Engineer: The target is a Bro-N domain-containing protein, with this sequence: MDKELILNLQNRFNDISNVLEDSDVEFWYGRDLQKILGYDRWENFSNVIEKAKKACQNSKIELSDHFRDVTKMVKLGSGAVREIVDIILTRYACYLITRSHRPPMGMHTRTTTAI

The starting minibinder is: GLSIEEEVELAMKKIKNGDFSVLDEIAESENPTKRQVKLMAEVLKKVVKTGNKAKQVRGILVYEFFIENHPEKKELLFDFLEE

Co-folded model of the target and the binder:
Amino acid sequence: MDKELILNLQNRFNDISNVLEDSDVEFWYGRDLQKILGYDRWENFSNVIEKAKKACQNSKIELSDHFRDVTKMVKLGSGAVREIVDIILTRYACYLITRSHRPPMGMHTRTTTAI
Amino acid sequence: GLSIEEEVELAMKKIKNGDFSVLDEIAESENPTKRQVKLMAEVLKKVVKTGNKAKQVRGILVYEFFIENHPEKKELLFDFLEE
């Protein structure tokens, strides 16, 4: 049961992956990971991505192997098409990003009860 | 010192605050011990059962990183997950 729950969650994460057109290389869009992690603003999520890039560099792993800036076309409510920035990420980049992610917490050492 | 159950509770207390360092250290370890693999399994079970979506994804990614780094420990981890 617990192993099956883990495998089921793994499959759900894999279901939002994409494959590079002429390869078997899986990737995820940063905008999709942003939604999963609950960031409303891309700018705030970009700070987390930058922390993950630093962790990648500190491990002496080439950034361009795991993080690639892209643009994508989205359709506005008016019907117009607009370019927005995104990033494509390997599974390792996703790990580093989620490792760098810190969910909101209300804990302060001075005045609040620890959660 | 601590029992495995006490280590699990300490790890879950950190995870409640978003701190997955216990799992990260095991996954990134050069040669995790059998006890560390058991600890990872027990904590992962709790994260997937009780965690929000972000924590569940975080747990799945560290689990996958562990398997990638330590393929020889995969069956041991699976055995503990099935307990």
């Amino acid at each position: 049961m617990d192993k099956e729950l883990i495998l089921n969650l793994q499959n759900r994460f894999n279901d939002i992956s994409n494959v590079l057109e002429d390869s078997d290389v899986e990737f995820w869009y940063g905008r999709d990971l942003q939604k999963i992690l609950g960031y409303d603003r891309w700018e705030n999520f970009s700070n987390v991505i930058e922390k993950a890039k630093k962790a990648c560099q500190n491990s002496k792993i080439e950034l361009s192997d795991h993080f690639r800036d892209v643009t994508k076309m989205v359709k506005l409510g008016s019907g117009a098409v607009r370019e927005i920035v995104d990033i494509i990420l390997t599974r390792y980049a996703c790990y580093l990003i989620t490792r760098s992610h810190r969910p909101p917490m209300g804990m302060h050492t001075r005045t609040t009860t620890a959660i | 010192g601590l029992s495995i159950e006490e280590e699990v509770e300490l790890a879950m207390k950190k995870i409640k605050n978003g701190d997955f360092s216990v799992l990260d250290e095991i996954a990134e370890s050069e040669n995790p011990t059998k006890r560390q693999v058991k600890l990872m399994a027990e904590v992962l079970k709790k994260v997937v059962k009780t965690g929000n979506k972000a924590k569940q994804v975080r747990g799945i990614l560290v689990y996958e990183f562990f398997i990638e780094n330590h393929p020889e420990k995969k069956e041991l981890l699976f055995d503990f997950l099935e307990e």

Analyst: All structures and binding effects discussed here are predicted, not measured.

Engineer: How would you characterise the impact of N17->H, in binder helix 1, on the bound state?

Analyst: The predicted bound state is essentially unaltered. Neither asparagine nor histidine keeps a steady contact with the target, so the parent sequence, our best so far, retains N17.

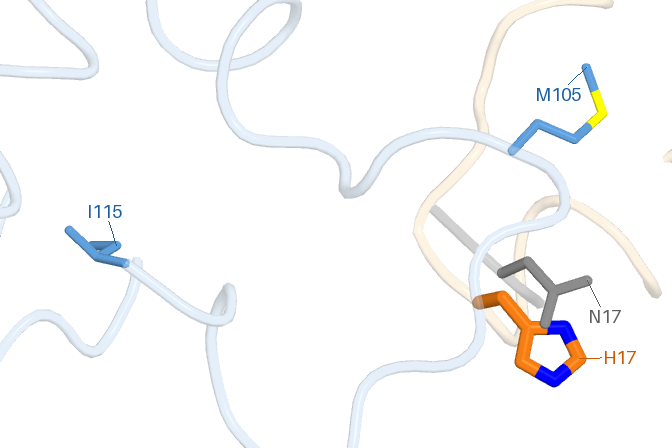
N17->H with target M105 and I115; close-ups show the old side chain gray, the new one orange and target residues blue. Only one of the repeated predictions is pictured each time, with dashes for its possible hydrogen bonds; only those that persist from model to model count as bonds in the text.

Engineer: Does E82->T, in helix 5, improve binding?

Analyst: No, it's predicted to be roughly neutral. Threonine still touches target K3 but gives up glutamate's salt bridge to it, suggesting that this charge pair adds little. E82 stays.

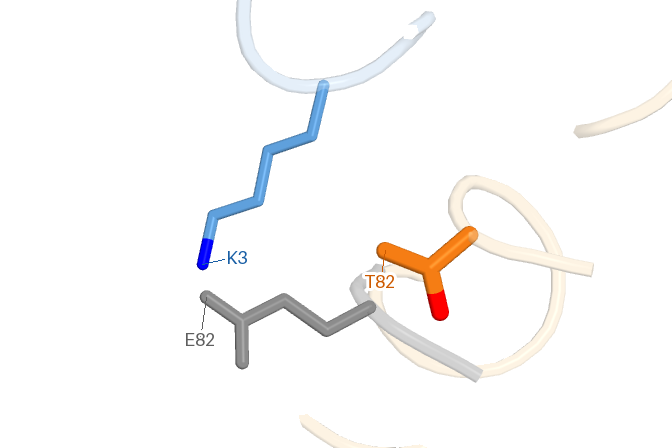
E82->T beside target K3.

Engineer: Do K53->Q in helix 4 and L81->I in helix 5 tighten or loosen the complex?

Analyst: They tighten the modelled complex, and both enter the parent sequence. Isoleucine keeps leucine's contacts with target K3 and I6 and adds D2, while glutamine only grazes target I36, where lysine rested. Binder E28 also reaches target P104. The branched isoleucine may fit better, but neither edit can be credited alone.

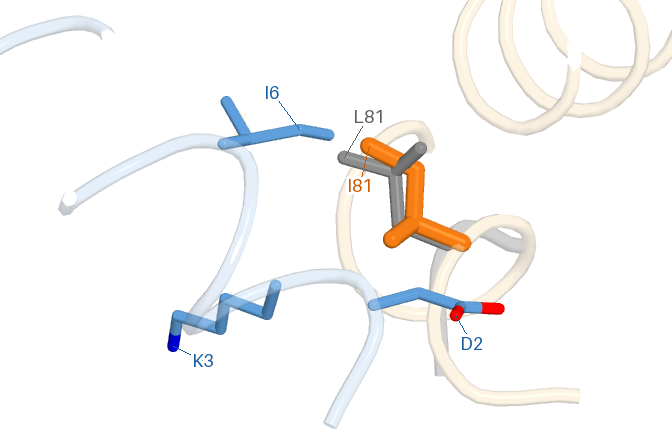
L81->I with target D2, K3 and I6, the old binder overlaid on the new pose.

Engineer: Does Q56->I, in helix 4, push affinity up or down?

Analyst: Far down, in the prediction, so Q56 stays. Both side chains lie against target L9, which leaves no obvious local explanation. The losses are elsewhere: binder E25's salt bridge to target R102, and the contacts of binder E28 and V48 with target P104 and I6, respectively.

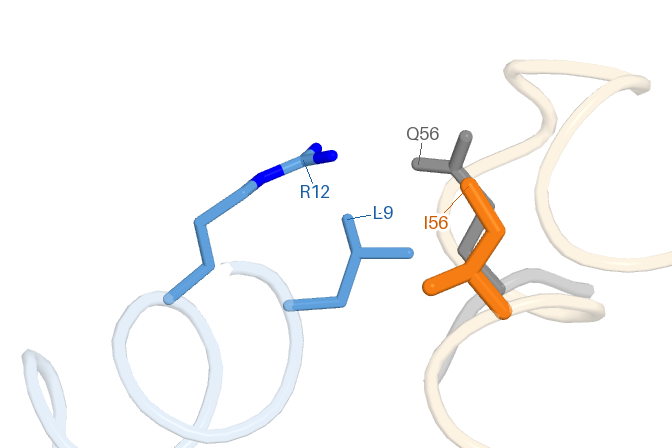
Q56->I with target L9 and R12.

Engineer: Do K45->M in helix 3 and I60->T in helix 4 improve complementarity?

Analyst: No, predicted binding worsens, and neither is kept. Methionine touches target D2 as lysine did. Threonine retains target L9 and Q10 but loses I6, as does binder V48. A smaller, more polar residue probably covers this hydrophobic patch less well, though the two edits aren't separated.

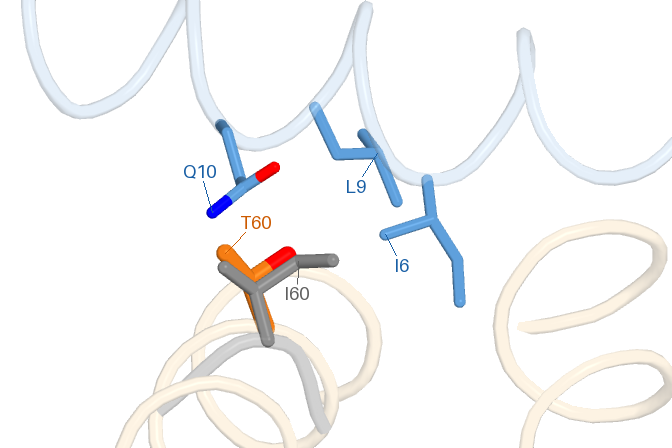
I60->T with target I6, L9 and Q10.

Engineer: How do Q56->Y and F65->N, both in helix 4, affect the bound state?

Analyst: It is predicted to be greatly destabilised, so both are dropped. In the parent sequence, Q56 meets target L9, and F65 lies against target Y92, Y95, M107 and T109. The variant can't be placed reliably, so lost aromatic packing and crowding by tyrosine are only possible explanations.

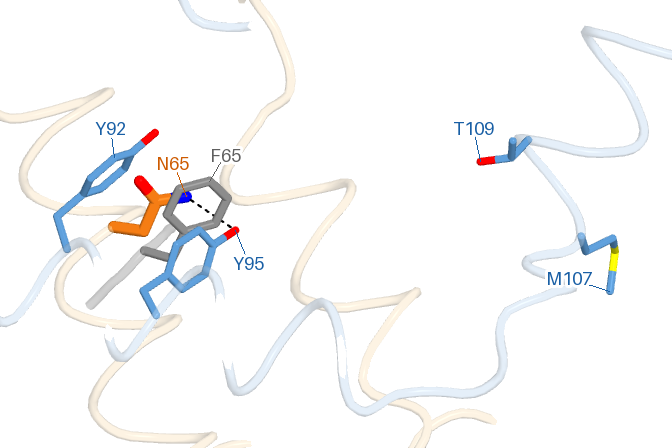
F65->N with target Y92, Y95, M107 and T109.

Engineer: Do R58->Y and L61->E, in helix 4, improve binding?

Analyst: No, they make predicted binding far worse, and the parent sequence stands. There, R58 hydrogen-bonds to the backbone of target T98, while L61 nestles among target F13, C94, Y95 and T98. No trustworthy pose emerges for the variant, but burying a carboxylate in that largely hydrophobic pocket would plausibly be costly.

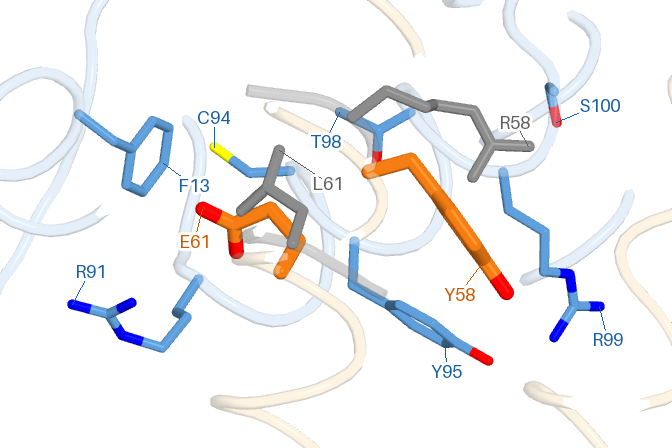
L61->E and R58->Y with target residues including F13, Y95, T98 and R99.

Engineer: Do A54->L and R58->E, in the same helix, tighten or loosen the complex?

Analyst: They loosen the modelled complex severely and are discarded. The new contacts are too uncertain to describe. Leucine may be too large where alanine meets target L37, and glutamate would put a negative charge where arginine donates a hydrogen bond to the target backbone.

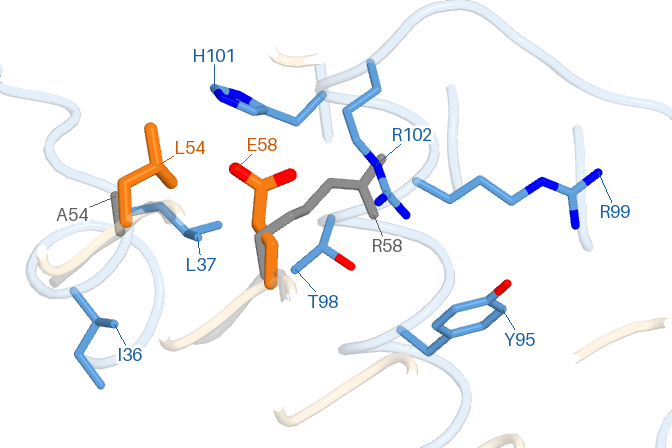
R58->E and A54->L with target residues including L37, T98 and R99.

Engineer: Which way do A54->Y and I60->D, also in helix 4, push affinity?

Analyst: Sharply down, by prediction, so neither carries forward. With no dependable pose, I can only infer why. Aspartate is a poor substitute for isoleucine against target I6 and L9, and tyrosine may not fit alanine's space beside target L37.

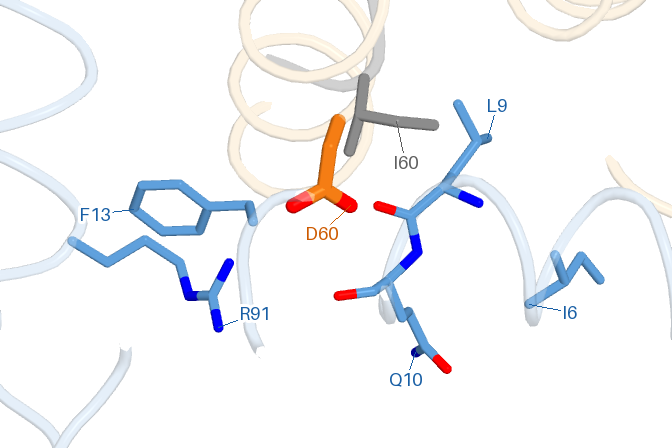
I60->D with target I6, L9, Q10, F13 and R91.

Engineer: Does N69->W, in helix 4, improve complementarity?

Analyst: No, computed binding worsens, and N69 stays. Asparagine skims the target from M107 to R110, whereas tryptophan rests against target G106 and M107, with a backbone hydrogen bond to R110. Those closer contacts don't explain the decline.

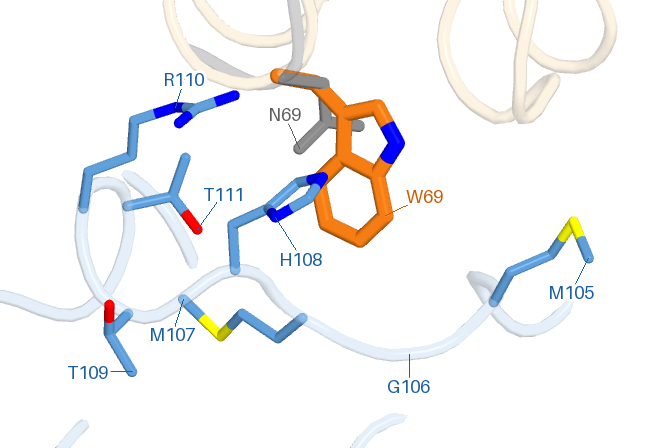
N69->W beside the target stretch from M105 to T111.

Engineer: What does Y63->M, in helix 4, do to the bound state?

Analyst: The predicted bound state is stabilised, and M63 joins the parent sequence. Both residues touch target I6 and Q10. The pose shifts, and binder E25 and E28 lose their links to target R102 and P104. Flexible methionine may let the helix settle better, though the contacts alone don't show why.

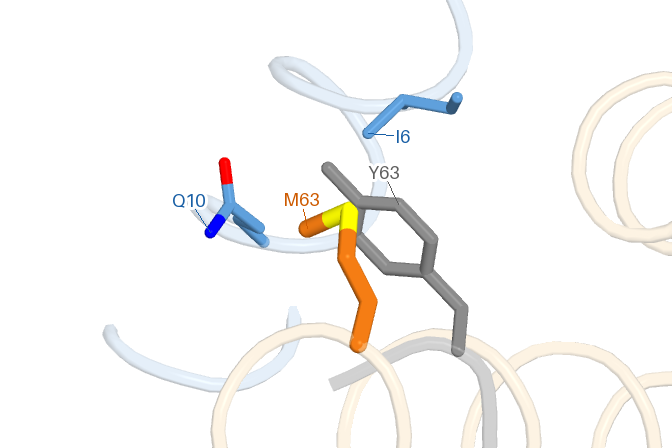
Y63->M with target I6 and Q10.

Engineer: Does L61->H, in helix 4, improve binding?

Analyst: No, it's predicted to make binding much worse, so L61 stays. Histidine keeps target C94, Y95 and T98 but loses F13, and target L37 trades binder A54 for V57. This edit stands alone, giving good reason to infer that the pocket prefers leucine's nonpolar shape to a polar ring.

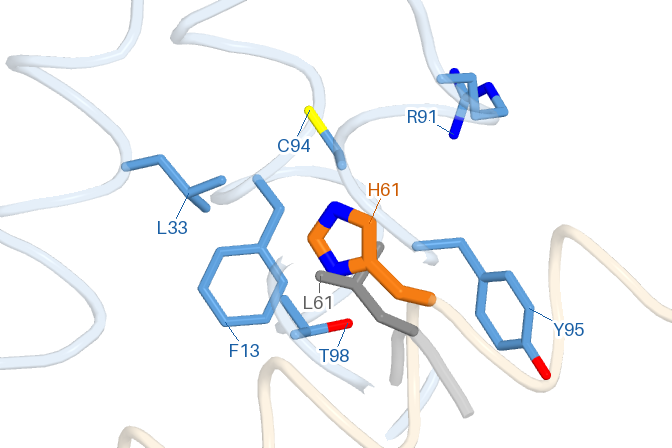
L61->H with target residues including F13, C94, Y95 and T98.

Engineer: Do S21->K in helix 2 and I60->Y in helix 4 tighten or loosen the complex?

Analyst: They loosen the modelled complex greatly, and neither is kept. Position 21 has no lasting target contact either way. Tyrosine leaves target I6 and L9, touching Q10 and F13 and hydrogen-bonding to R91. The binder shifts, and its E64 and E82 lose their salt bridges. The ring is probably too bulky for isoleucine's site.

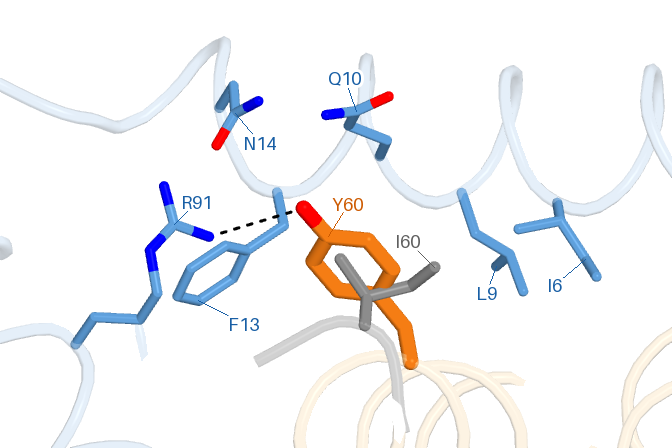
I60->Y with target residues including I6, L9, Q10, F13 and R91.

Engineer: Do R58->L and V62->Y, in helix 4, move affinity up or down?

Analyst: Predicted affinity falls a long way, so both are dropped. Leucine lies against target Y95, T98 and R99 without arginine's backbone bond. Tyrosine keeps valine's contact with target Y95 and hydrogen-bonds to R99, but the pose moves and binder E28 loses its bonds to both. Disrupting this polar network may outweigh the gains.

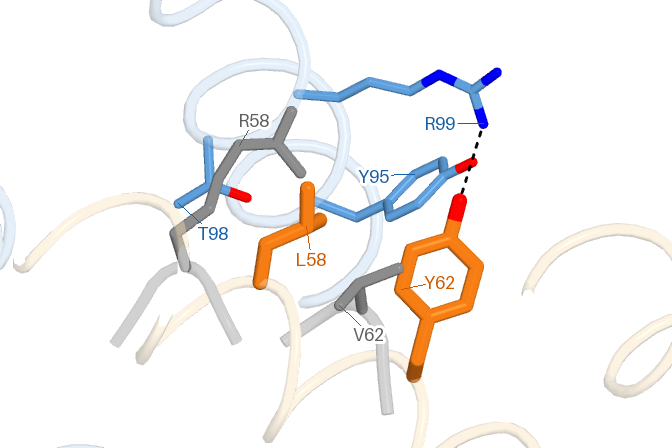
R58->L and V62->Y with target Y95, T98 and R99.

Engineer: Do Q56->T and R58->E, in helix 4, improve complementarity?

Analyst: No, predicted binding is far worse, and the parent sequence stands. Threonine still touches target L9. Glutamate exchanges the bond to target T98's backbone for a hydrogen bond to H101 and a salt bridge to R102. In the shifted pose, binder I60 loses target I6 and binder L61 loses target T98, so the new pairing seems to cost central packing.

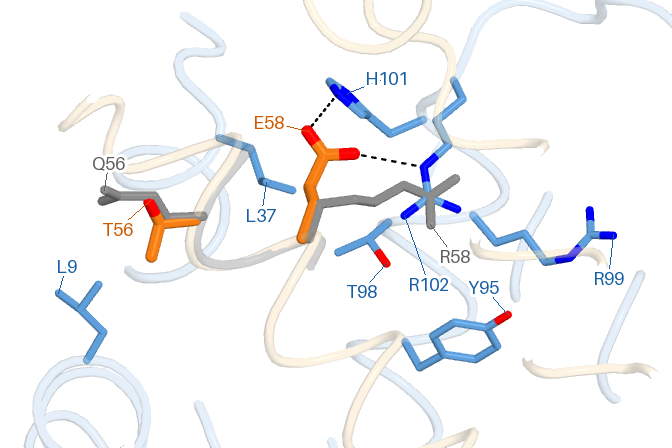
R58->E and Q56->T with target residues including L9, T98, H101 and R102.

Engineer: How would you characterise the impact of S21->M in helix 2 with E64->D in helix 4?

Analyst: The bound state is predicted to be stabilised, and both enter the parent sequence. Position 21 still has no steady partner. Aspartate preserves the hydrogen bond to target Q10 and the salt bridge to R91, with less packing against R91, while binder M63 loses target Q10. A shorter acid might make those bonds with less loss of flexibility, but its contribution isn't isolated.

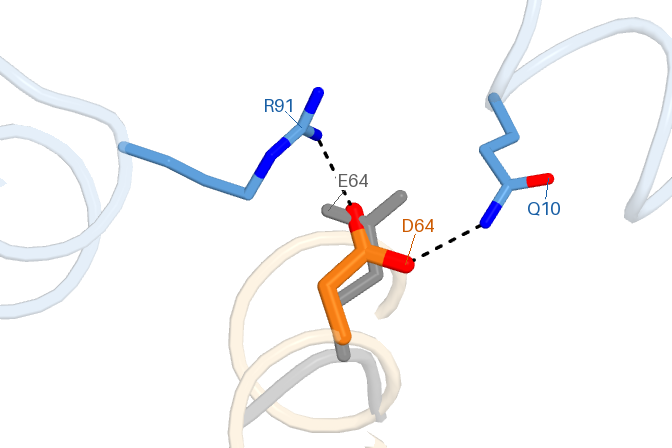
E64->D with target Q10 and R91.

Engineer: Does D19->E, in a binder loop, improve binding?

Analyst: No, it's roughly neutral in the prediction, so D19 stays. Aspartate makes no lasting contact, and the longer glutamate merely brushes target R102. Binder E28 loses its hydrogen bond to target Y95, with little apparent net effect.

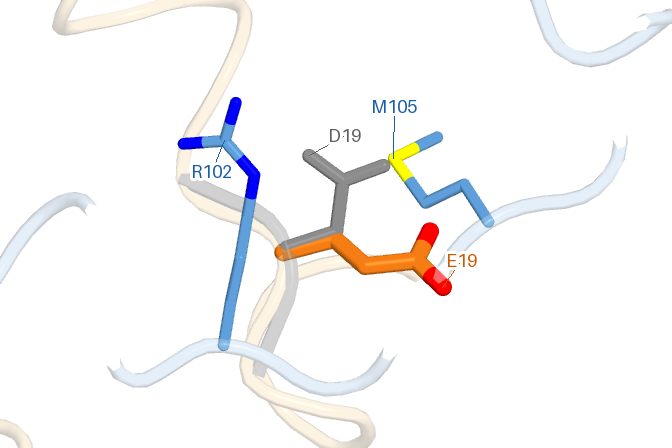
D19->E with target R102 and M105, the old binder overlaid on the new pose.

Engineer: Do V57->P in helix 4 and F78->L in helix 5 tighten or loosen the complex?

Analyst: They loosen the modelled complex drastically and are discarded. Valine touches target F13 and I36, whereas proline meets I36 and L37. Leucine loses phenylalanine's contact with target L7 and scarcely reaches K3. The pose shifts, detaching binder Q53 and A54. Proline may distort the helix, although the smaller leucine could also contribute.

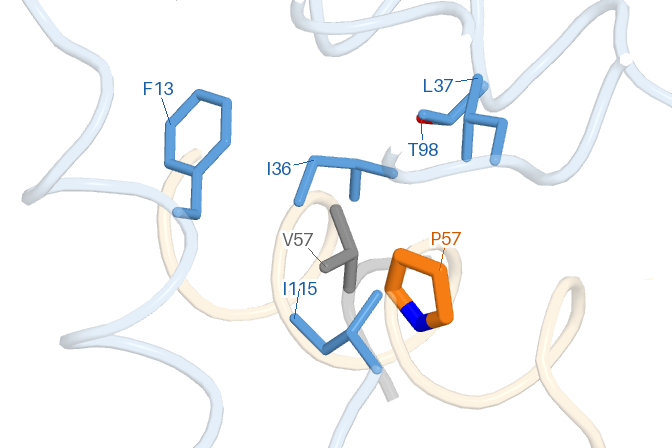
V57->P with target residues including F13, I36 and L37.

Engineer: Do E28->S in helix 2 and R58->T in helix 4 push affinity up or down?

Analyst: Down, according to the prediction, so neither is kept. Threonine retains a hydrogen bond to target T98's backbone and adds one to its side chain. Serine, however, loses glutamate's bonds to target Y95 and R99, and binder Q53 leaves target I36 as the pose shifts. Preserving the T98 bond apparently isn't enough.

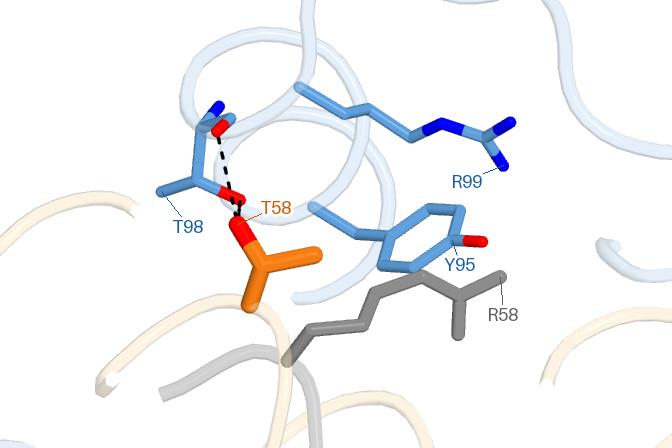
R58->T with target Y95, T98 and R99.

Engineer: Which design comes out best overall?

Analyst: The one carrying K53->Q, L81->I, Y63->M, S21->M and E64->D, predicted to bind far better than the start, with a confidently modelled interface. Its sequence is: GLSIEEEVELAMKKIKNGDFMVLDEIAESENPTKRQVKLMAEVLKKVVKTGNQAKQVRGILVMDFFIENHPEKKELLFDFIEE

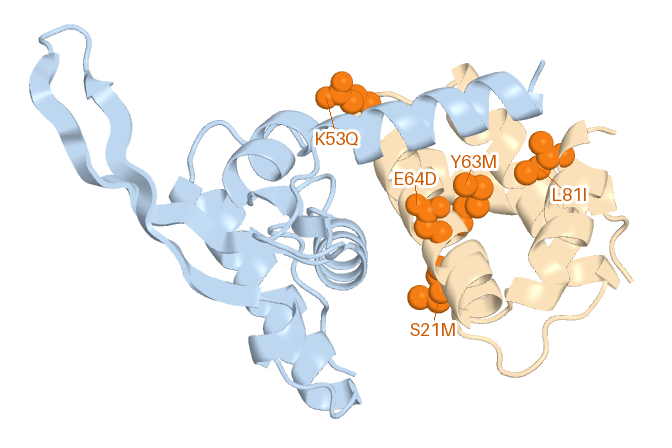
The final complex, with the target pale blue, the binder pale orange and side chains that differ from the start as orange spheres.

Engineer: What does this target want from a binder?

Analyst: The predictions favor a hydrophobic face on helix 4: L61 in the pocket around target F13 and Y95, I60 against target I6 and L9, V57 against target F13 and I36, and aromatic F65 beside target Y92 and Y95. They prefer methionine to tyrosine at binder position 63, and glutamine to isoleucine at 56. Binder V48, F78 and I81 extend the packing along the target's first helix.

Around that face, the favored design has polar partners: R58 for target T98's backbone, D64 for target Q10 and R91, Q53 for target I36's backbone, and acidic D24 and E28 for target Y95 and R99.

The predictions argue against polar residues at binder position 61 and tryptophan at 69. Less directly, since these edits come in pairs, they also disfavor polar or bulky residues at 60, enlarging A54, proline at 57, and replacing R58 or F65. New hydrogen bonds appear to be poor compensation when the central packing is disturbed.